Nanobody against a bovid galectin: what each substitution does

The target is a galectin from Bovidae, and the sequence shown may be one domain of it: MGIIKSPPRARPVPFTGMIEGGLQDGHKITVMGRVLSTGESRFSVNFQMDHTDHEIAFHFNPRFEEGRYVVCNTKQLGKWGPEERKMQMPFQKGSLFEICFEVESSAFKVMVNKNIFLYYVHRVPFYQLNAISVKGGVHLSYISFQI
The starting design is a nanobody, with both chains numbered sequentially as shown: QVQLVESGGGLVQAGDSLRLSCAASGRTSSILLMAWFRQAPGKEREFVAAILQKHDQTYYADSVRGRFTISKDNAKNTVNLRMNSLKSEDTAIYYCAAFRPRKGGNPFYPELYDYWGQGTQVTVSS

Co-folded model of the target and the binder:
């Protein structure tokens, strides 16, 4: 079995995990979970620096309220930049999901349920990003890292 | 270096459609993203649309979403902007711009683009 098995219980959300050595070109980060059927109408996956809560290089934020879309953004020095909106919702409340973030030299490639969903052009250098966080209305099963 | 040449501007009526083209020449393999910006008299240049050169992913300002379509020619050296349902507030000089691969950048900010065309005037009369 190539995928790490999860226990029956949900992983705690909000979750922050460390990326030893920081992000590298060619890294693939897989997040598996389930969107909660009730409760919070948003969730996010964030690539950030662990010792500064105002530096988020890539905020990936599905929103299920009015319009149902995904927002991507970057926070620098505590300030959000302009939002990138994808007016397509590849997630469904109550459903399992797989998100794969592949680090390319110029962008994050994001796949959802094995389909290419979007590319996010790096706004800040990725080599300094040493943490991933998951917040909001999801049940997190696991996060895996591959070279 | 990269040179960008816009074409297709002109005078049209409100509700009409218009197609702009941007031809890129020179070291175009270095371009990550091509974009259209516009500038109305007395206003700052504002982002209109962009397209990644490696992929078909596009970006739109809210004011044009659903009306404008950015696309890449199969020749890979031309980017087009199809503008439908034009309004008088779309009147502006339209500029093509190009963004090189970097460690980071923000495609919505015009000051971060490396190359610019001379612009083409679009005038929408009511």
């Amino acid at each position: 079995m190539g995928i790490i098995k999860s226990p029956p219980r949900a992983r705690p959300v909000p979750f922050t995990g460390m990326i030893e050595g920081g992000l590298q070109d060619g890294h693939k980060i897989t997040v598996m979970g389930r969107v909660l059927s009730t409760g919070e109408s948003r969730f996010s996956v964030n690539f950030q620096m662990d010792h500064t809560d105002h530096e988020i290089a890539f905020h990936f934020n599905p929103r299920f309220e009015e319009g149902r879309y995904v927002v991507c953004n970057t926070k620098q020095l505590g300030k959000w930049g302009p939002e990138e909106r994808k007016m397509q919702m590849p997630f469904q409340k109550g459903s399992l999901f797989e998100i794969c973030f592949e680090v390319e030299s110029s962008a994050f490639k994001v796949m959802v349920n094995k389909n290419i969903f979007l590319y996010y052009v790096h706004r800040v250098p990725f080599y300094q990003l040493n943490a991933i966080s998951v917040k909001g209305g999801v049940h997190l099963s696991y996060i895996s890292f591959q070279i | 270096q990269v040179q960008l040449v816009e074409s297709g501007g002109g005078l049209v009526q409100a509700g009409d459609s218009l197609r702009l083209s941007c031809a890129a020449s020179g070291r175009t393999s270095s371009i990550l993203l091509m974009a259209w910006f516009r500038q109305a008299p007395g206003k700052e240049r504002e982002f209109v649309a962009a397209i990644l050169q490696k992929h078909d992913q596009t970006y739109y300002a809210d004011s044009v979403r659903g009306r404008f379509t950015i696309s890449k020619d199969n020749a890979k050296n031309t980017v087009n902007l199809r503008m439908n349902s034009l309004k008088s507030e779309d009147t502006a000089i339209y500029y093509c711009a190009a963004f090189r691969p970097r460690k980071g950048g923000n495609p919505f900010y015009p000051e971060l683009y490396d190359y610019w065309g001379q612009g083409t005037q679009v005038t929408v009369s009511s």
All structures here are computed, and each outcome is a model's score of the interface, not a laboratory measurement.

1. What happens when G104A adds a single methyl group to the binder's CDR3, at a glycine beside the target's His122, Arg123 and Val124? The modelled interface improves, and G104A becomes the working design. Gly104 only grazes those three residues, whereas Ala104 rests firmly against them and reaches Pro125 too. Neighbouring Gly105 gives up its backbone hydrogen bond with Arg123 but keeps the one with His122. The likely benefit is a little extra nonpolar surface where there was almost none.

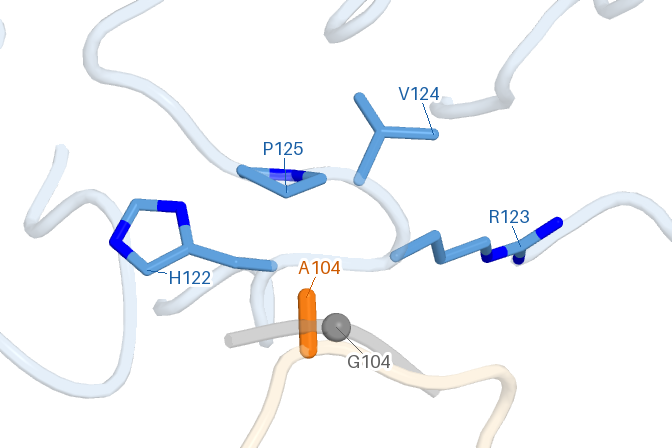
Close-up of G104A, with the old side chain gray, the new one orange and the target's His122, Arg123, Val124 and Pro125 blue. Only one of the repeated predictions is pictured each time, with dashes for its possible hydrogen bonds; the discussion ignores those that don't recur across predictions.

2. Can the binder's two leucines at the edge of the site, Leu32 in CDR1 and Leu52 in CDR2, be exchanged through L32Y+L52V? The pair ranks lower, so the working design stays. Leu32 touches the target's Val121 and Leu52 touches Tyr119. Tyr32 moves to Ser106 instead, and Val52 keeps no steady contact. Valine is shorter than leucine, which may explain the loss at position 52, but the two effects cannot be separated.

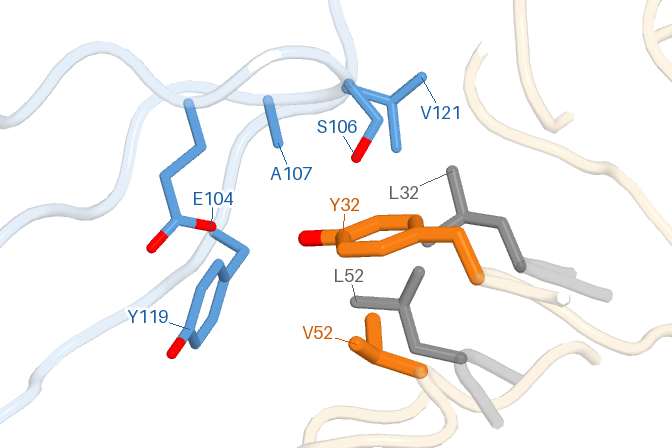
Close-up of L32Y+L52V, with the target's Glu104, Ser106, Ala107, Tyr119 and Val121.

3. Does Pro107, a CDR3 residue lying against the target's Val121, matter as a proline, or will P107L serve as well? Computed binding is essentially unchanged, and the working design is kept. Leu107 holds the same contact with Val121, which fits one nonpolar side chain standing in for another. Elsewhere, the binder's Tyr59 and Arg65 gain hydrogen bonds to the backbone of the target's Tyr119 and Arg85, and Arg65 also touches Met87. These additions bring no predicted gain.

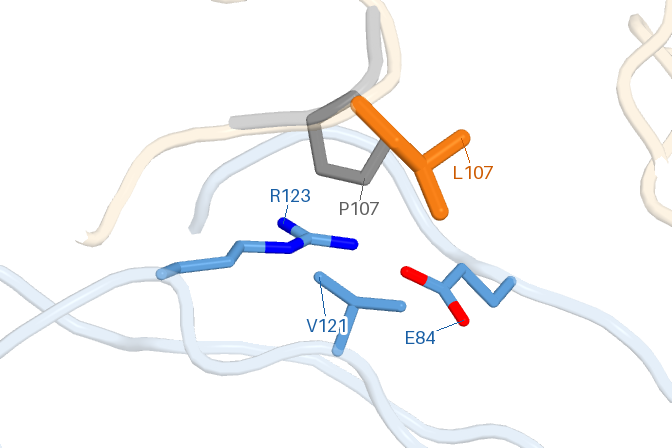
Close-up of P107L, with the target's Glu84, Val121 and Arg123.

4. Next to Ala104 sits Gly105, whose backbone bonds with the backbone of the target's His122; what does a methyl group do here, in G105A? It brings a predicted gain, and G105A joins the working design. The backbone bond to His122 survives. Around it, the binder's Lys103 now meets Pro125 and Tyr109 meets Pro82, while Ala104 loses Val124 and Pro125. Alanine is probably small enough to fit without disturbing the backbone pairing.

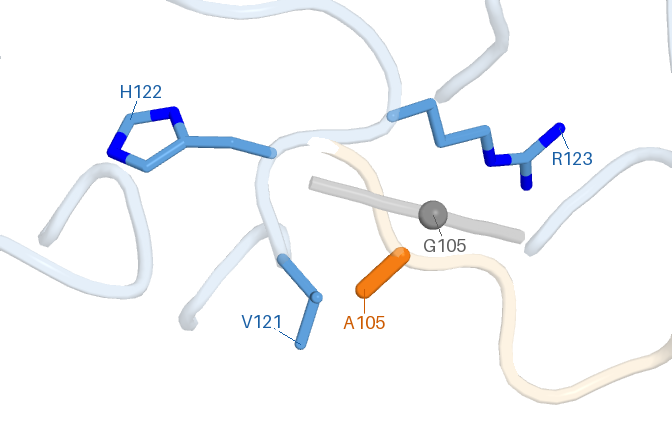
Close-up of G105A, with the target's Val121, His122 and Arg123.

5. If a methyl group fits at position 105, what about a long, charged side chain, tried together with a smaller residue at Tyr109 in A105K+Y109V? Computed binding goes down sharply, and the working design stands. Before the change, Ala105 pairs with His122 through its backbone and Tyr109 covers the target's Pro82. Afterwards the model no longer places the binder reliably, so no new contacts can be read. Lysine's size and charge may be at fault, but the loss of tyrosine's ring could also contribute.

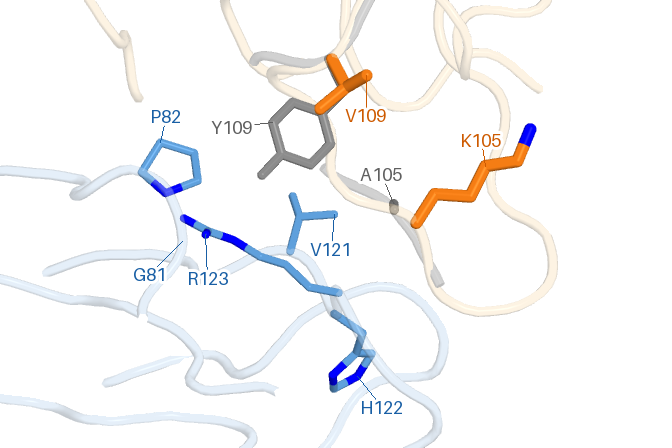
Close-up of A105K+Y109V, with the target's Gly81, Pro82, Val121, His122 and Arg123.

6. Is charge the problem at position 105, or would an uncharged, greasy side chain meet the same fate in A105L? This variant too is expected to be a far weaker binder, and it is set aside. Again the predicted placement is unreliable, so the fate of the backbone bond to His122 is unknown. Since leucine has no charge and Tyr109 is untouched, size alone appears enough to cause trouble here.

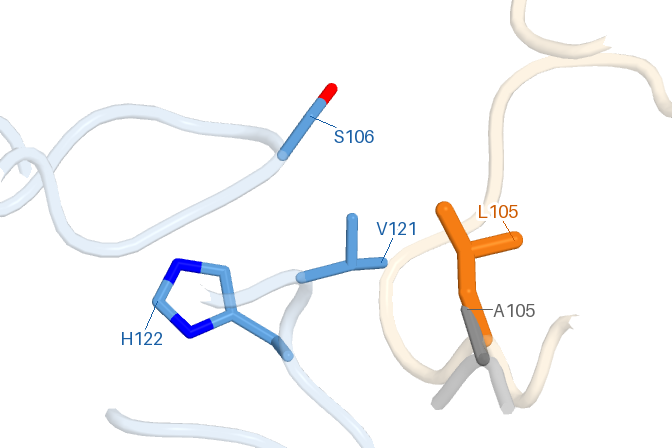
Close-up of A105L, with the target's Ser106, Val121 and His122.

7. How much rests on Gln57 in CDR2, whose side chain hydrogen-bonds to the backbone of the target's Tyr119, and on Lys103 in CDR3, which touches Pro125, when both change in Q57I+K103S? A great deal, it seems: there is a large predicted loss, and the working design remains. The model offers no dependable position for the new pair. Isoleucine cannot make the hydrogen bond that glutamine's side chain makes, a plausible cause, though the shorter Ser103 may share the blame.

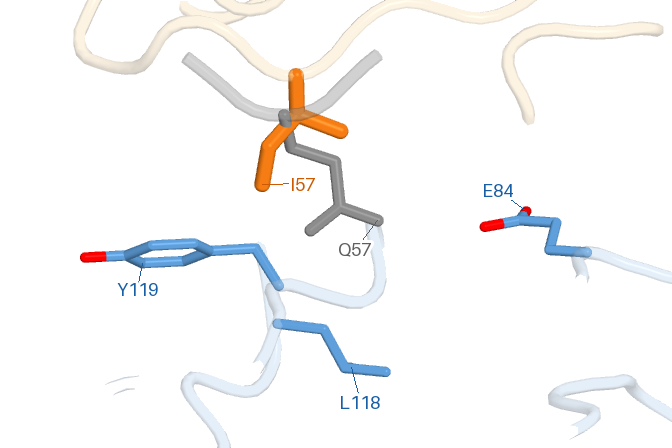
Close-up of Q57I, with the target's Glu84, Leu118 and Tyr119.

8. Would a negative charge at position 105 do better than a positive one, in A105E+Y109V? The modelled interface deteriorates badly, and the working design is unchanged. Ala105's backbone bond to His122 and Tyr109's contact with Pro82 are the starting point, and the altered complex cannot be placed with any assurance. Glutamate, like lysine and leucine, is much larger than alanine, so bulk is the simplest shared explanation, with the part played by Val109 still unresolved.

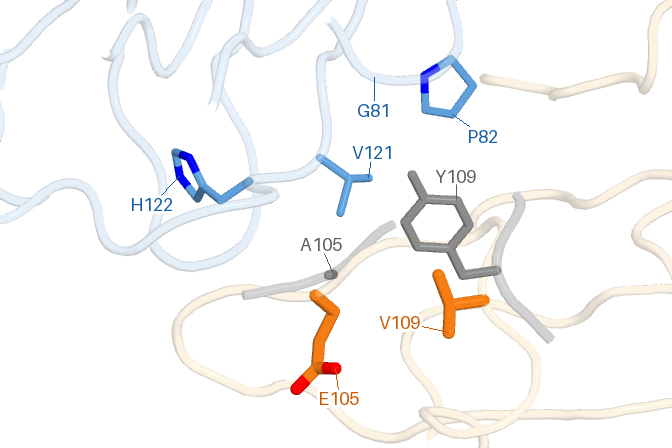
Close-up of A105E+Y109V, with the target's Gly81, Pro82, Val121 and His122.

9. Leu32 now lies against the target's Ser106 and Leu52 against Val121; can polar side chains take over in L32Q+L52E? They rank far lower, and both leucines stay in the working design. No trustworthy arrangement emerges for Gln32 or Glu52. Putting a polar and a charged group where two nonpolar ones sat probably costs contact with Val121, but the pair does not show which change hurts more.

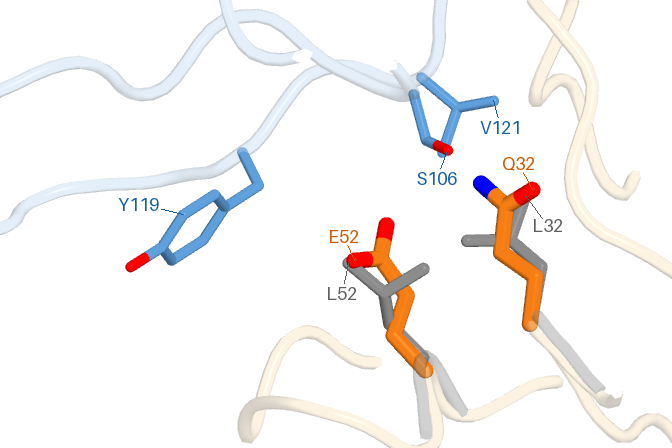
Close-up of L52E+L32Q, the variant laid onto the earlier design's pose, with the target's Ser106, Tyr119 and Val121.

10. What if two aromatic residues by the target's Glu84 are swapped for other ring-bearing ones, Tyr59 in CDR2 and Phe108 in CDR3, as Y59H+F108W? The result is a predicted loss, and the working design holds. Yet His59 still touches Glu84, and Trp108 keeps Pro82 and Glu84 while adding a hydrogen bond to Glu84. Leu32 and Ala104 also gain contacts, though Lys103 loses Pro125. The contacts do not account for the decline.

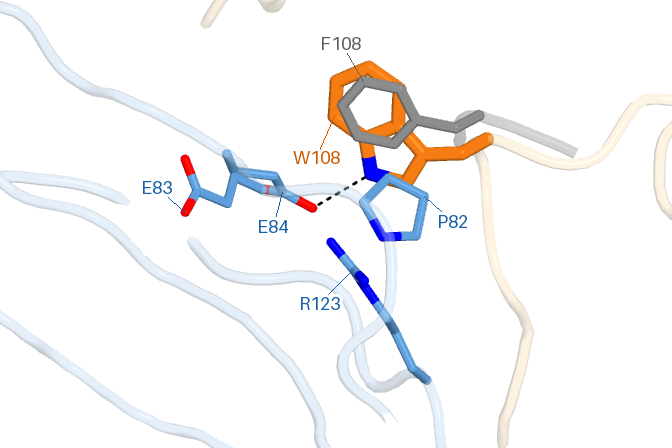
Close-up of F108W, with the target's Pro82, Glu83, Glu84 and Arg123.

11. His55 in CDR2 hydrogen-bonds to the target's Glu104 and lies against Tyr119, while Asn106 in CDR3 covers Arg123; can both go nonpolar, as H55F+N106V? The double variant is expected to be a weaker binder, so neither substitution is carried forward. Phe55 keeps Tyr119 and adds Ile116 but gives up the bond to Glu104. Val106 still touches Arg123, and Lys103 again leaves Pro125. Phenylalanine's lack of a polar group is a reasonable suspect, not a proven one.

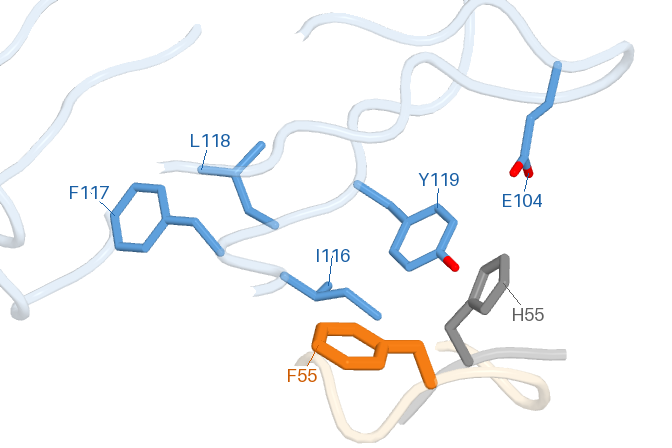
Close-up of H55F, with the target's Glu104, Ile116, Phe117, Leu118 and Tyr119.

12. Suppose position 55 stays polar but loses its ring, in H55N alone: is that enough? No, computed binding goes down, and His55 is retained. Asn55 still touches Tyr119 but no longer bonds to Glu104. The binder's Lys54 steps in with a salt bridge to Glu104 and contact with Tyr119, without rescuing the score. Histidine is both polar and aromatic, and asparagine, like phenylalanine, offers only half of that.

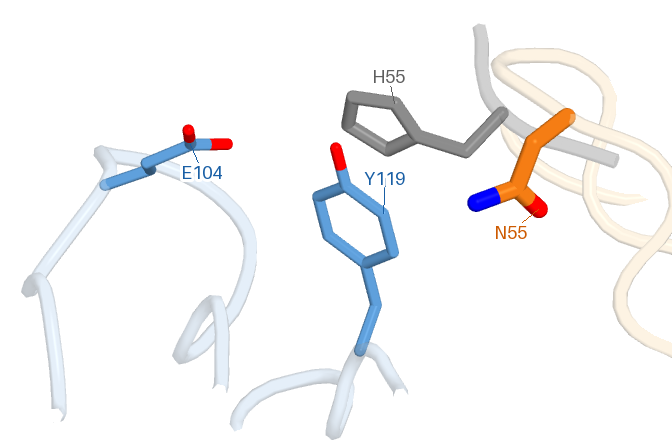
Close-up of H55N, with the target's Glu104 and Tyr119.

13. Can substitutions away from the target matter, as in F99L+R102K, two CDR3 positions with no steady target contact? Here the design ranks higher, and both changes enter the working design. Leu99 and Lys102 make no steady contact either, and no other contact shifts. The contacts therefore leave the improvement unexplained, and nothing shows which substitution supplies it.

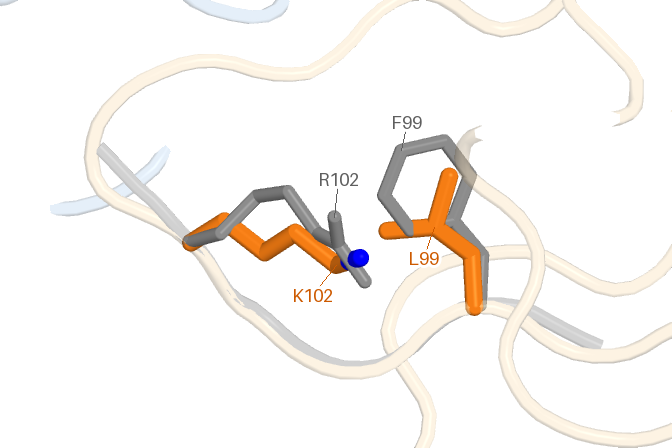
Close-up of F99L+R102K, where no target residue is close enough to be drawn.

14. What does P107R+F108V do to the stretch of CDR3 facing the target's Pro82 and Glu84? It produces a severe predicted loss, and the working design stays put. Pro107 merely brushes Glu84, while Arg107 forms a salt bridge with it but also brings its positive charge near the target's Arg123. Val108 keeps Pro82 and loses Glu84, and Tyr109 and Lys103 lose their prolines. Valine's smaller, ringless side chain may cover too little, though the blame cannot be divided.

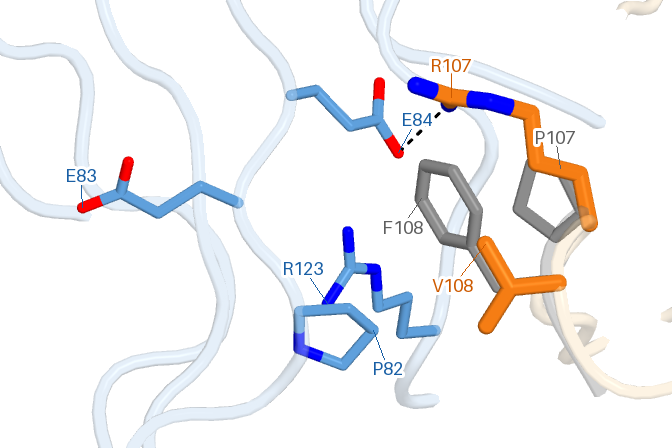
Close-up of F108V+P107R, with the target's Pro82, Glu83, Glu84 and Arg123.

15. Does the positive residue at position 103 have to be lysine, or will K103R do? The two score about alike, and lysine is kept. Lys103 touches the target's Pro125, whereas Arg103 turns to Tyr127, with both a hydrogen bond and side-chain contact. The charge is the same in each, which may be why the exchange is tolerated.

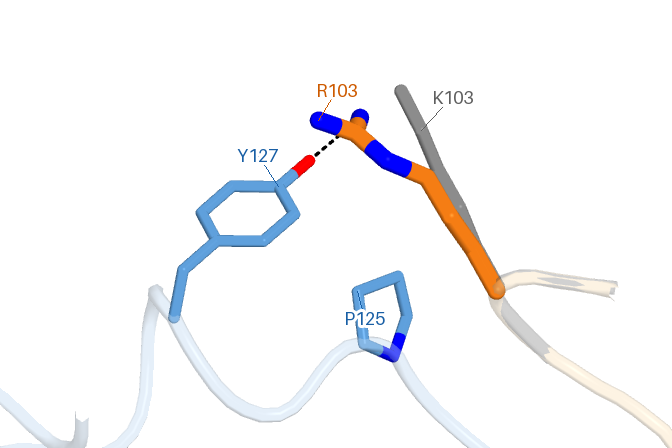
Close-up of K103R, with the target's Pro125 and Tyr127.

16. Could a long, positive side chain at Pro101, a CDR3 residue at the fringe near the target's Ser106, find something new to hold in P101R? It makes no real difference to the prediction, and the working design is unaltered. Arg101 has the same faint contact with Ser106 that Pro101 has. Lys103 loses Pro125, at no visible cost. The fringe seems to offer little for the added charge to use.

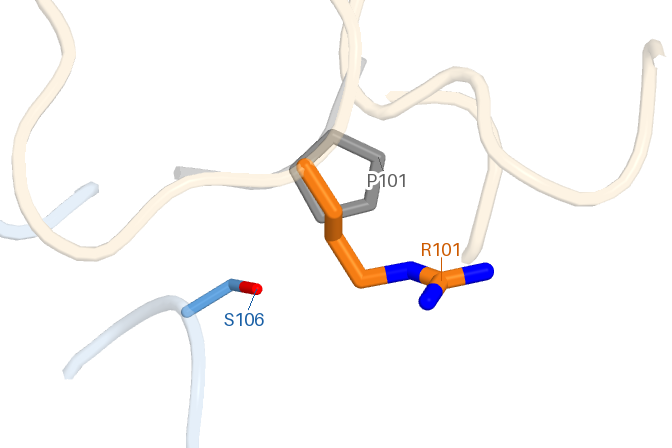
Close-up of P101R, with the target's Ser106.

17. Q53L+L112D changes CDR2 and the far end of CDR3, again without steady target contact at either position; does it register at all? It does, as a predicted gain, and both substitutions become part of the working design. Leu53 and Asp112 remain clear of the target. The only shift is that Ala104 now touches Arg123, too little to explain the result with confidence or to credit one change over the other.

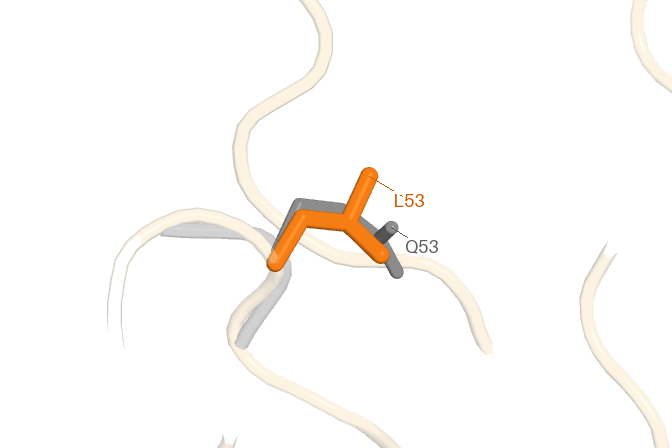
Close-up of Q53L, where no target residue is close enough to be drawn.

18. Would two aromatic side chains, at His55 and Ala105, suit this site in H55F+A105Y? Computed binding drops heavily, and the working design is not replaced. Phe55 still touches Tyr119 but lacks the hydrogen bond His55 makes to it. Tyr105 keeps the backbone pairing with His122, adds a hydrogen bond to the backbone of Ser106 and touches Val121, while Ala104 loses Arg123. Tyrosine's bulk probably outweighs its new contacts, as other large residues fail here too.

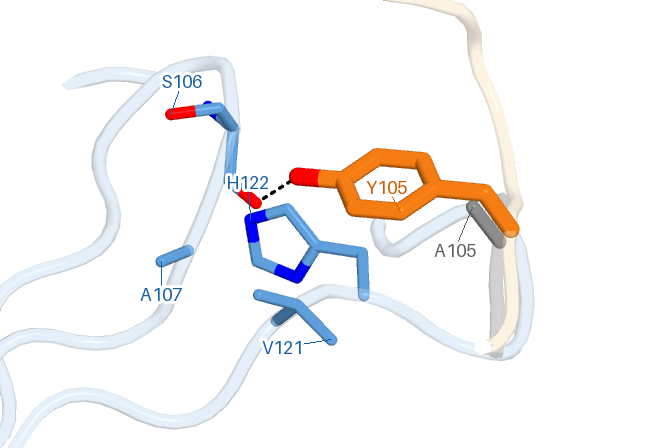
Close-up of A105Y, with the target's Ser106, Ala107, Val121 and His122.

The best design overall is the one reached with Q53L+L112D, which also carries G104A, G105A and F99L+R102K, and it is expected to be a far stronger binder than the start: QVQLVESGGGLVQAGDSLRLSCAASGRTSSILLMAWFRQAPGKEREFVAAILLKHDQTYYADSVRGRFTISKDNAKNTVNLRMNSLKSEDTAIYYCAALRPKKAANPFYPEDYDYWGQGTQVTVSS

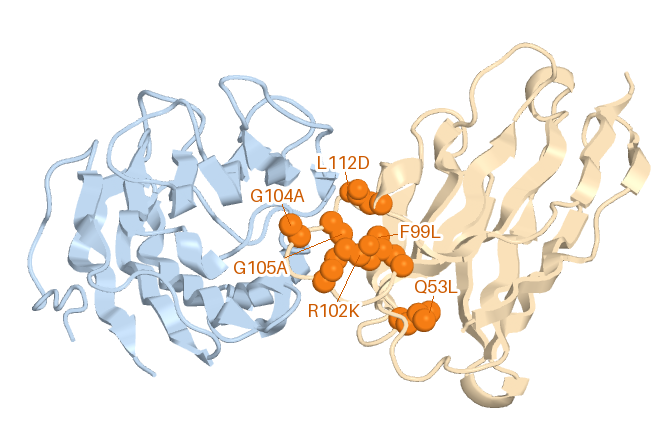
The whole final complex, with the target pale blue, the binder pale orange and the side chains that differ from the start shown as orange spheres.

What does this galectin want from a binder? The predictions favor a CDR3 that comes close to His122 through Pro125 with very small side chains. Alanine beats glycine at both 104 and 105. At 105, leucine alone is enough to undo the interface, and lysine, glutamate and tyrosine fail in combinations, so bulk is the thing to avoid, even when the backbone bond to His122 persists.

Around Tyr119, they favor histidine at 55, both polar and aromatic: asparagine alone is worse, and phenylalanine is worse in both pairs that include it. Gln57, with its hydrogen bond to the Tyr119 backbone, looks worth keeping, though its only test also altered Lys103. Leucines at 32 and 52 suit the nonpolar ground near Val121, and polar replacements fare especially badly, but those positions were only changed together.

Near Pro82 and Glu84, keeping Tyr59 and Phe108 is the safer choice, with the caveat that each was tested only alongside another change. Position 107 accepts leucine, while arginine there is doubtful. Lys103 can become arginine, and Pro101 can too, with little effect. Finally, the gains from F99L+R102K and Q53L+L112D show that positions off the interface deserve testing, even when the contacts cannot say why they help.